Designing a minibinder against a cupin domain-containing protein

The site on this cupin domain-containing protein posed a problem of mixed chemistry. Nonpolar side chains on its strands and a helix lay among lysines, serines and loop backbone, so a binder had to cover greasy surface without leaving buried polar groups unpaired.

The target sequence was: MEKIIFNFDIFDGVKSAMLCETEFSKEIRITMSKDSIMKEHKAPSAIIVQVLRGEIEFEMSGEILVMGELDMVTLPALKPHSLKALKDSIIRLSLSKSDSHTRVFRAINN

The starting design, a helical minibinder of 74 residues, was: MSEEQIEAIKQLLANMLYMAYITGDEESFKEDAQKAVEEVLEEFKEFVSEEEYEELREVLEEFMEEYVDDYLNN

A model of the two together, with the target as the first chain:
Amino acid sequence: MEKIIFNFDIFDGVKSAMLCETEFSKEIRITMSKDSIMKEHKAPSAIIVQVLRGEIEFEMSGEILVMGELDMVTLPALKPHSLKALKDSIIRLSLSKSDSHTRVFRAINN
Amino acid sequence: MSEEQIEAIKQLLANMLYMAYITGDEESFKEDAQKAVEEVLEEFKEFVSEEEYEELREVLEEFMEEYVDDYLNN
């Protein structure tokens, strides 16, 4: 059993680090300095975005949602989105794992 | 190989490419993207024929190159 520490004290632009991989997700810490922008992009599978510290604007489909500490959103795969930090912020990005590896092995063996 | 099998393998690769993009810088992203292709090919090497392996390599390298272009030029 291992504790995963998301807390971080250095904020310089947008930085990401994968902190662990679980059976169902890859868990990434994103740090954003105040006013930094994570430009529009898509994830290949469903994600959870949660603010652990700070405050961000989360934008998708022309709507902007202000997210504070502990707020969370979920997105399906391939939805364009962007983030702007209103304060120095720590964000948890949880990327769902595809079970395509298992599906591929099943398809090959059938 | 079926189209279904290839698409599932491409989805696995897409996940790896995304991780390389968000956790790396531009220099490391290109290197890590190529490594991801090799890792996927190694994973399935024992389960496919030599002909299927070469087909998979071509498909995955083309997919990876398009993916990298989208992220670096978007």

All structures and binding effects described here were predicted by computation, and none was measured. A script chose the edits and applied them to the current lead, the best design at the time. Edited residues always belong to the binder, and the residues they touched belong to the target.

The first variant had leucine in place of Val40, a second-helix residue with no lasting target contact. Predicted binding was essentially unchanged, and the starting design remained the current lead. Leucine did not engage the target either.

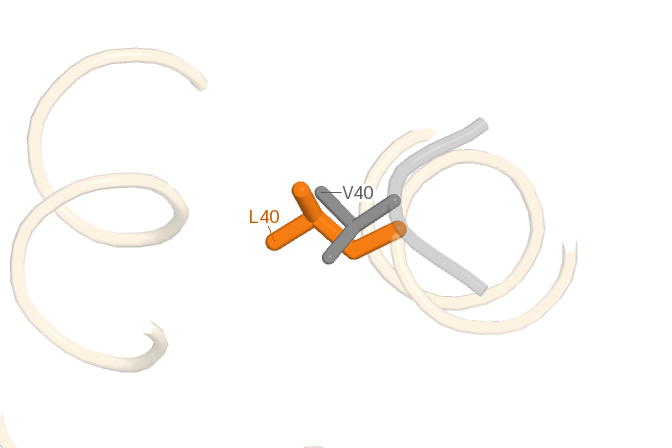
Leucine in place of Val40, with the old side chain gray and the new orange; target residues, blue in close-ups, are too distant to appear. Throughout, dashed lines are the polar contacts of just the one model drawn; some don't hold up in repeat predictions, and the text doesn't count them.

Next came threonine in place of Asn15, tryptophan in place of Met19, valine in place of Ile22 and glutamate in place of Phe47. Asn15 had grazed the target, Met19 had rested against target Met18, Lys26, Ile28 and Leu95, Ile22 had met Ser16 and Ile28, and Phe47 had covered Phe105 and Ile108. The set was predicted to impair binding and was dropped. No reliable bound arrangement emerged, perhaps because tryptophan crowded the strands or glutamate brought charge onto nonpolar surface.

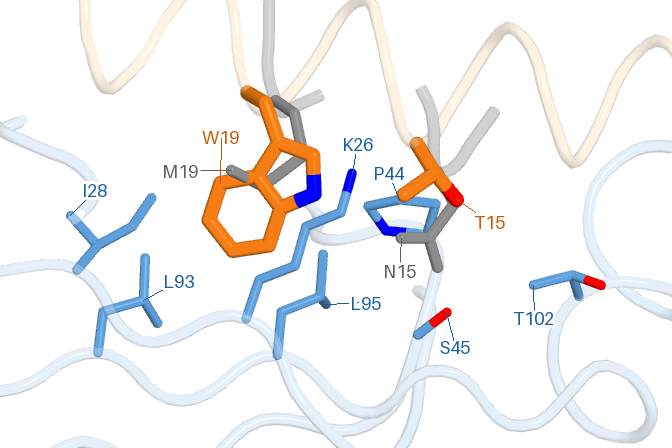
Tryptophan in place of Met19 and threonine in place of Asn15, near target Lys26, Ile28 and Leu95.

Another variant combined threonine in place of Gln11, methionine in place of Asn15, glutamine in place of Met19 and isoleucine in place of Phe47. Gln11 had hydrogen-bonded to the backbone of target Pro44. Expected affinity fell, and the current lead stood. The binder's placement was uncertain, though threonine may have been too short to keep that bond.

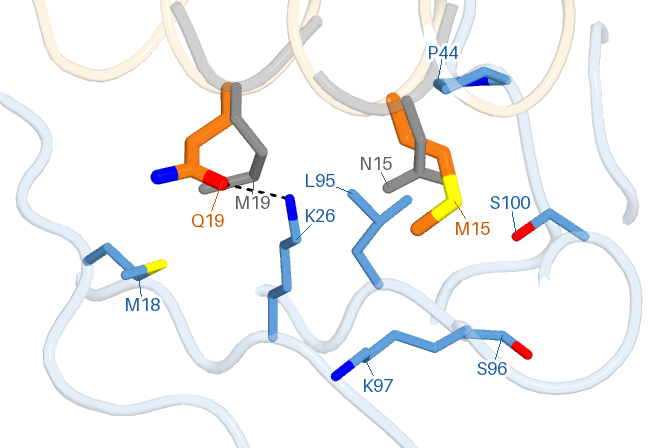
Methionine in place of Asn15 and glutamine in place of Met19, near target Met18, Lys26 and Leu95.

Threonine in place of Asn15 returned with leucine in place of Tyr21, tyrosine in place of Phe47 and phenylalanine in place of Tyr67. Tyr21 had brushed target Lys39, and Tyr67 target Pro44. Predicted binding held level, and the edits were not kept. Binder Tyr18 gained contact with target Lys42 while binder Tyr71 lost its hydrogen bond there, suggesting that gains and losses cancelled.

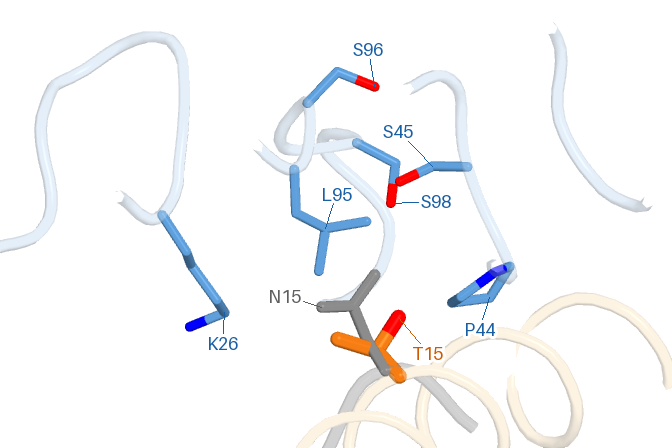
Threonine in place of Asn15, near target Lys26, Pro44 and Leu95.

The fifth variant had valine in place of Gln5, valine in place of Thr23, tryptophan in place of Tyr67 and tyrosine in place of Asp70. Gln5 had touched target Ala107 and Thr23 target Ser16 and Ala17, while Asp70 had no steady partner. These edits were predicted to improve binding greatly, and the variant became the current lead. On the third helix, Trp67 lay against target Lys42, Pro44 and Leu78, while Tyr70 met His41 and Lys42 and hydrogen-bonded to the latter's backbone. Val23 touched target Ala17 and Ile28, and Val5 made only glancing contact. Broad aromatic rings covering the loop probably helped, although no edit was tested alone.

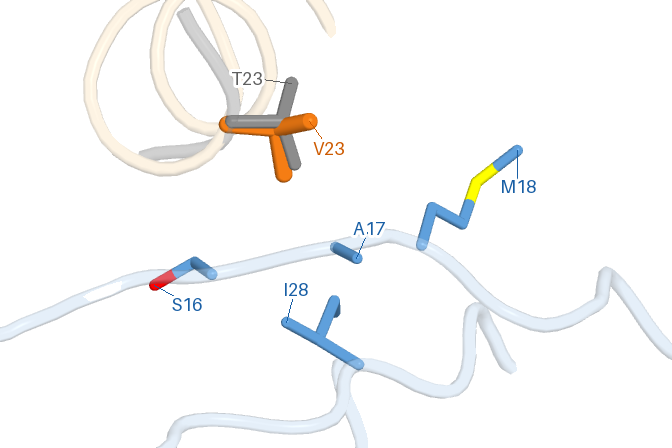
Valine in place of Thr23, near target Ser16, Ala17 and Ile28.

That design received leucine in place of Met19, methionine in place of Tyr21, tyrosine in place of Phe47 and aspartate in place of Tyr70, the partner of target His41 and Lys42. Modelled affinity dropped sharply, and the set was discarded. Asp70 made no lasting contact, binder Trp67 lost target Lys42 and Pro44, and Leu19 missed target Met18. A loosened hold on the loop was a plausible cause.

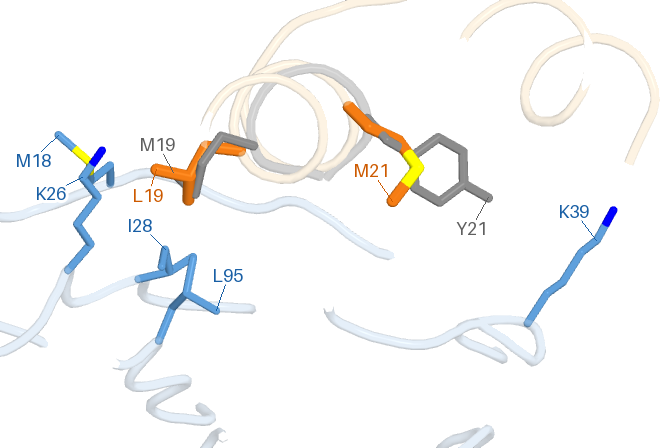
Leucine in place of Met19 and methionine in place of Tyr21, near target Met18, Ile28 and Lys39.

Histidine in place of Ile22 came with methionine in place of Phe44, leucine in place of Tyr71 and arginine in place of Asn74. Phe44 had covered target Val104 and Ile108, and the others had hydrogen-bonded to Ser16, Lys42 and Lys39, respectively. The combination was expected to reduce affinity severely and was set aside. No dependable complex was obtained, but leucine's lack of a hydroxyl to bond with Lys42 may have contributed.

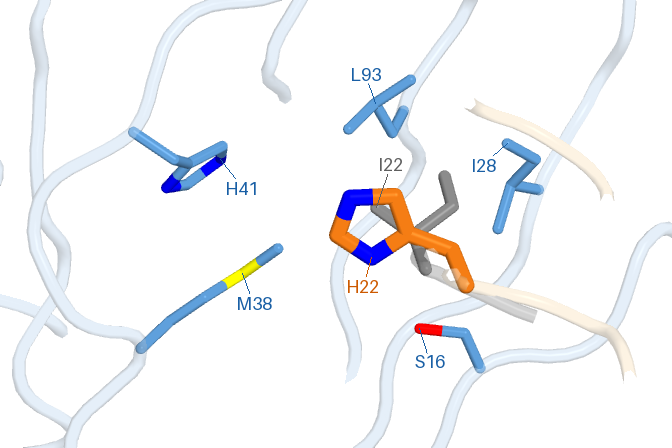
Histidine in place of Ile22, near target Ser16, Ile28 and His41.

The next edits were threonine in place of Ala8, isoleucine in place of Tyr18, lysine in place of Tyr21 and tryptophan in place of Val23. Ala8 and Tyr21 had only skimmed the target, whereas Tyr18 had nestled among target Ala43, Pro44, Leu93 and Leu95. Predicted binding was far weaker, so the current lead stayed. The binder found no convincing position, possibly because Tyr18's ring was missing or tryptophan overfilled valine's space.

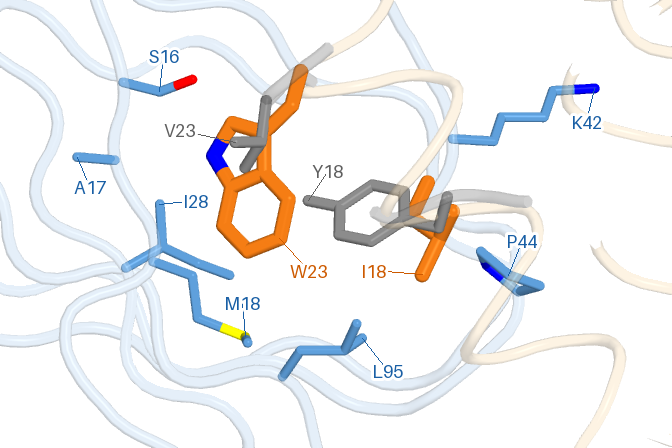
Isoleucine in place of Tyr18 and tryptophan in place of Val23, near target Ala17, Ile28, Pro44 and Leu95.

Tyrosine in place of Phe47, which lay on target Phe105 and Ile108, was then tried alone. It made no appreciable difference to expected affinity and was not adopted. Both contacts persisted, so the hydroxyl apparently added little.

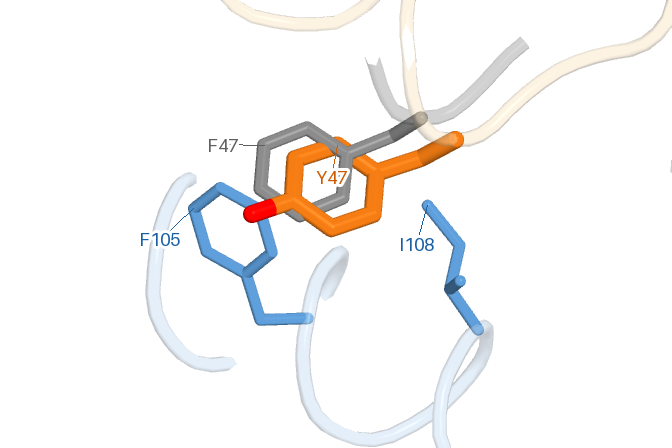
Tyrosine in place of Phe47, beside target Phe105 and Ile108.

The tenth variant had serine in place of Gln11, tyrosine in place of Ala14, arginine in place of Trp67 and glycine in place of Asn74. The first three had all engaged target Pro44, and Asn74's backbone had bonded to Lys39. The edits were predicted to impair binding heavily and were dropped. With no trustworthy structure, disruption around Pro44 was only a possible explanation.

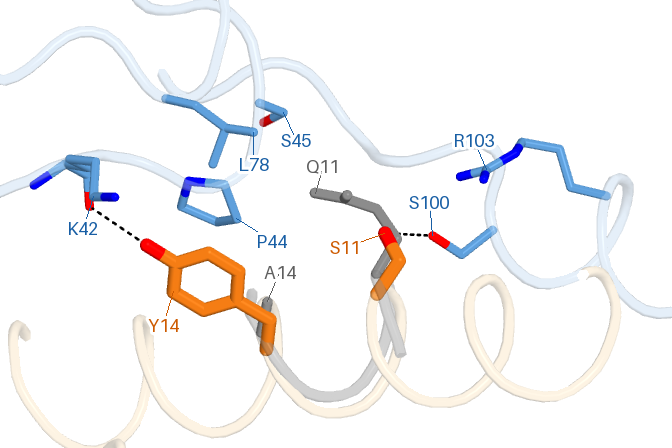
Serine in place of Gln11 and tyrosine in place of Ala14, near target Pro44, Ser45 and Leu78.

A single edit put tryptophan in place of Tyr21, which had lightly touched target Lys39. It was expected to enhance affinity and entered the current lead. Trp21 had no steady target partner, so the contacts did not explain the gain.

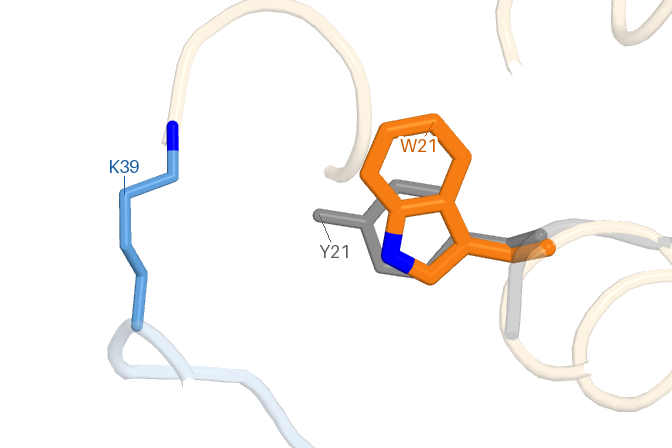
Tryptophan in place of Tyr21, near target Lys39.

Then came glutamate in place of Leu12, tyrosine in place of Ala14, alanine in place of Phe44 and isoleucine in place of Phe47. Ala14 had touched target Pro44, and the others had lined the target helix from His101 to Ile108. Modelled binding suffered badly, and the variant was discarded. Glu12 bonded to target Ser100 and Tyr14 spread over Ala43, Pro44 and Leu78, but Ala44 lost contact, and binder Gln11 and Asn15 lost their bonds to target Ser45. The new contacts seemingly could not repay those losses.

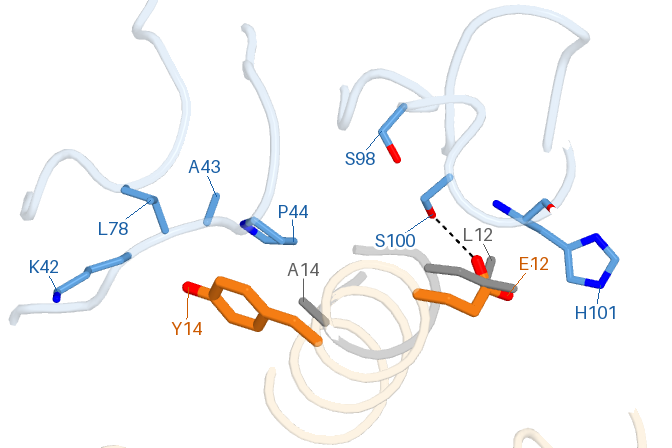
Tyrosine in place of Ala14 and glutamate in place of Leu12, near target Pro44, Ser100 and His101.

The following variant had aspartate in place of Met16, valine in place of Met19, leucine in place of Ile22 and tyrosine in place of Phe44. Met16 had lacked a steady partner, Met19 had spanned the target strands, Ile22's backbone had bonded to target Ser16, and Phe44 had touched Val104. The set was predicted to improve binding and became the current lead. Asp16 formed a salt bridge with target Lys26, Val19 kept only Met18, Leu22 met Ile28, and Tyr44 reached Val104 and Ile108. Binder Trp21 also took over target His41 from Tyr70. Pairing the lysine's charge may have outweighed valine's smaller footprint, though the edits were not separated.

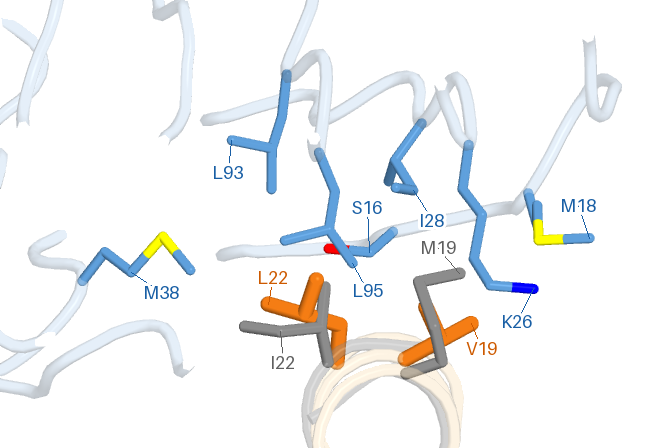
Valine in place of Met19 and leucine in place of Ile22, near target Met18, Lys26 and Ile28.

Tyrosine in place of Phe47, now resting only on target Ile108, was tried on this background. Predicted affinity stayed about level, and phenylalanine was retained. Either ring made the same contact, which probably accounted for the tie.

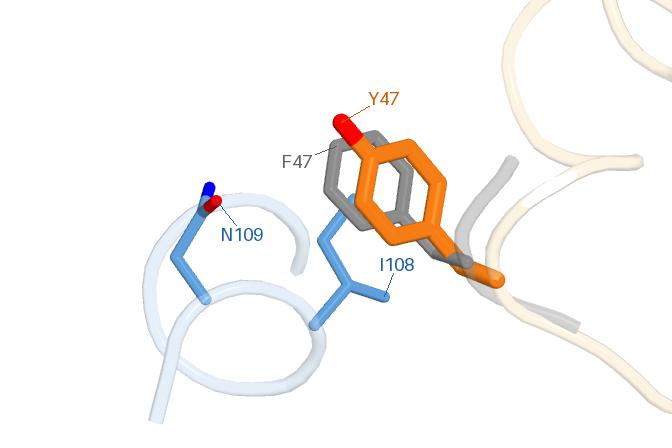
Tyrosine in place of Phe47, near target Ile108 and Asn109.

Aspartate in place of Ala8 altered a first-helix residue lying against target Ser100. No real change in binding was predicted, and alanine stayed. Asp8 added contact with target Val104 and a salt bridge to Arg103, but the cost of stripping water from the charges may have offset them.

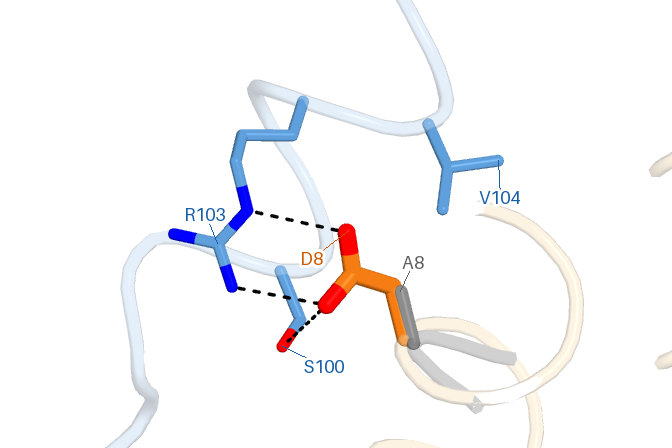
Aspartate in place of Ala8, near target Ser100, Arg103 and Val104.

Leucine in place of Val40, still without a target partner, came up again. Expected affinity was much the same, leaving the current lead intact. Leucine likewise stayed out of the interface.

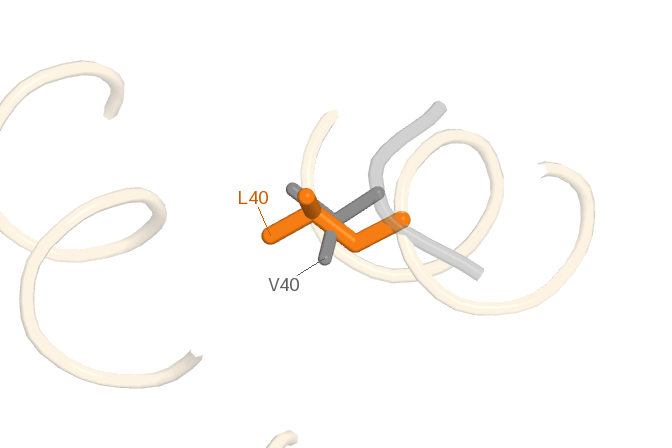
Leucine in place of Val40, with no target residue near enough to draw.

Another variant carried phenylalanine in place of Asn15, isoleucine in place of Leu22, histidine in place of Val23 and aspartate in place of Tyr70. Asn15 by now bonded to target Ser45 and the Ser96 backbone, Leu22 and Val23 covered the strands, and Tyr70 held target Lys42. A steep loss of affinity was predicted, and nothing was kept. The complex could not be modelled confidently, plausibly because hydrogen bonds from both Asn15 and Tyr70 were removed.

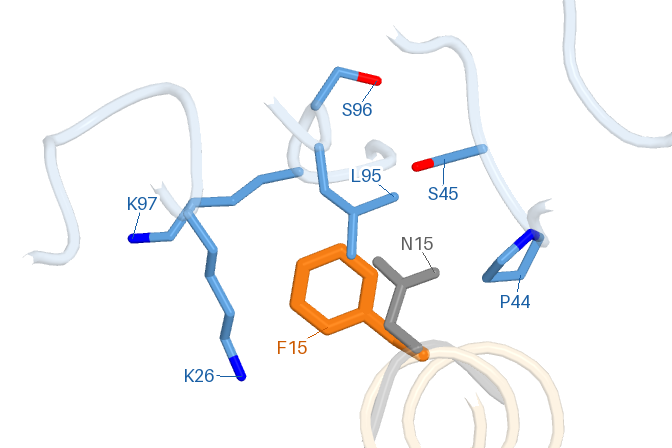
Phenylalanine in place of Asn15, near target Ser45, Leu95 and Ser96.

Leucine in place of Ala8 was combined with tyrosine in place of Leu12, glutamine in place of Leu22 and alanine in place of Val23. The first two had touched target Ser100, Leu12 also His101, and the others Ile28, Ser16 and Ala17. The edits were predicted to impair binding greatly and were rejected. Leu8 gained contacts, but Tyr12 disengaged, Gln22 traded target Ile28 for a hydrogen bond to Ser16, and Ala23 scarcely reached the surface. Lost nonpolar packing was a likely reason.

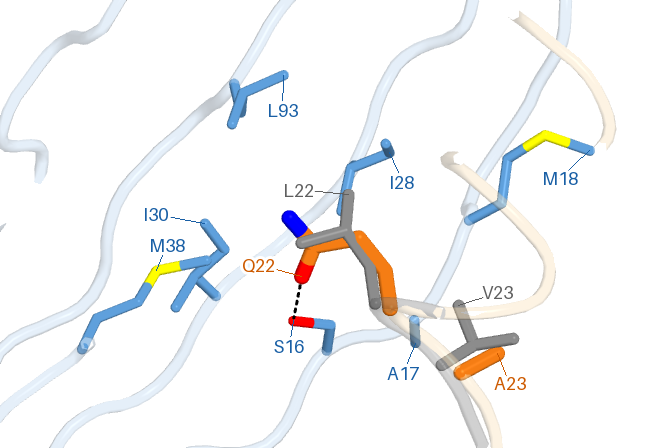
Glutamine in place of Leu22 and alanine in place of Val23, near target Ser16, Ala17 and Ile28.

The best design overall was the thirteenth variant, with a confidently modelled interface and far better predicted binding than the start. It had acquired Val5, Asp16, Val19, Trp21, Leu22, Val23, Tyr44, Trp67 and Tyr70.

Its sequence was: MSEEVIEAIKQLLANDLYVAWLVGDEESFKEDAQKAVEEVLEEYKEFVSEEEYEELREVLEEFMEEWVDYYLNN

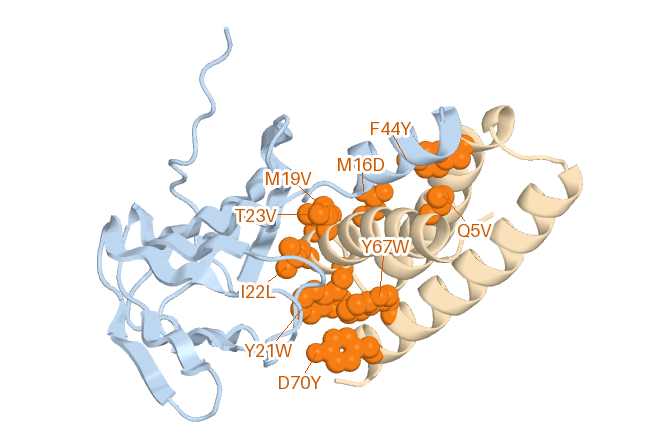
The final complex, with the target pale blue, the binder pale orange and side chains that differ from the start as orange spheres.

The predictions favored a first helix that matched the site's mixed chemistry. Binder Tyr18 lay between target Pro44 and Leu95, and aliphatic residues at binder positions 19, 22 and 23 covered the strands. Alongside them, the amides of Gln11 and Asn15 bonded to target Ser45 and nearby backbone, and Asp16 paired with target Lys26. The models also favored aromatics at binder positions 21, 67, 70 and 71 around the target loop from His41 to Pro44, with leucine at binder position 12 and rings at 44 and 47 against the target helix.

They disfavored variants that put aspartate at binder position 70, bulky rings at 14 or 23, or polar side chains at 22, or that removed Tyr18 or Leu12. These warnings all came from combined edits and remain inferences. Among single edits, only tryptophan at 21 improved predicted binding, while a salt bridge from position 8, leucine at 40 and a hydroxyl at 47 made little difference.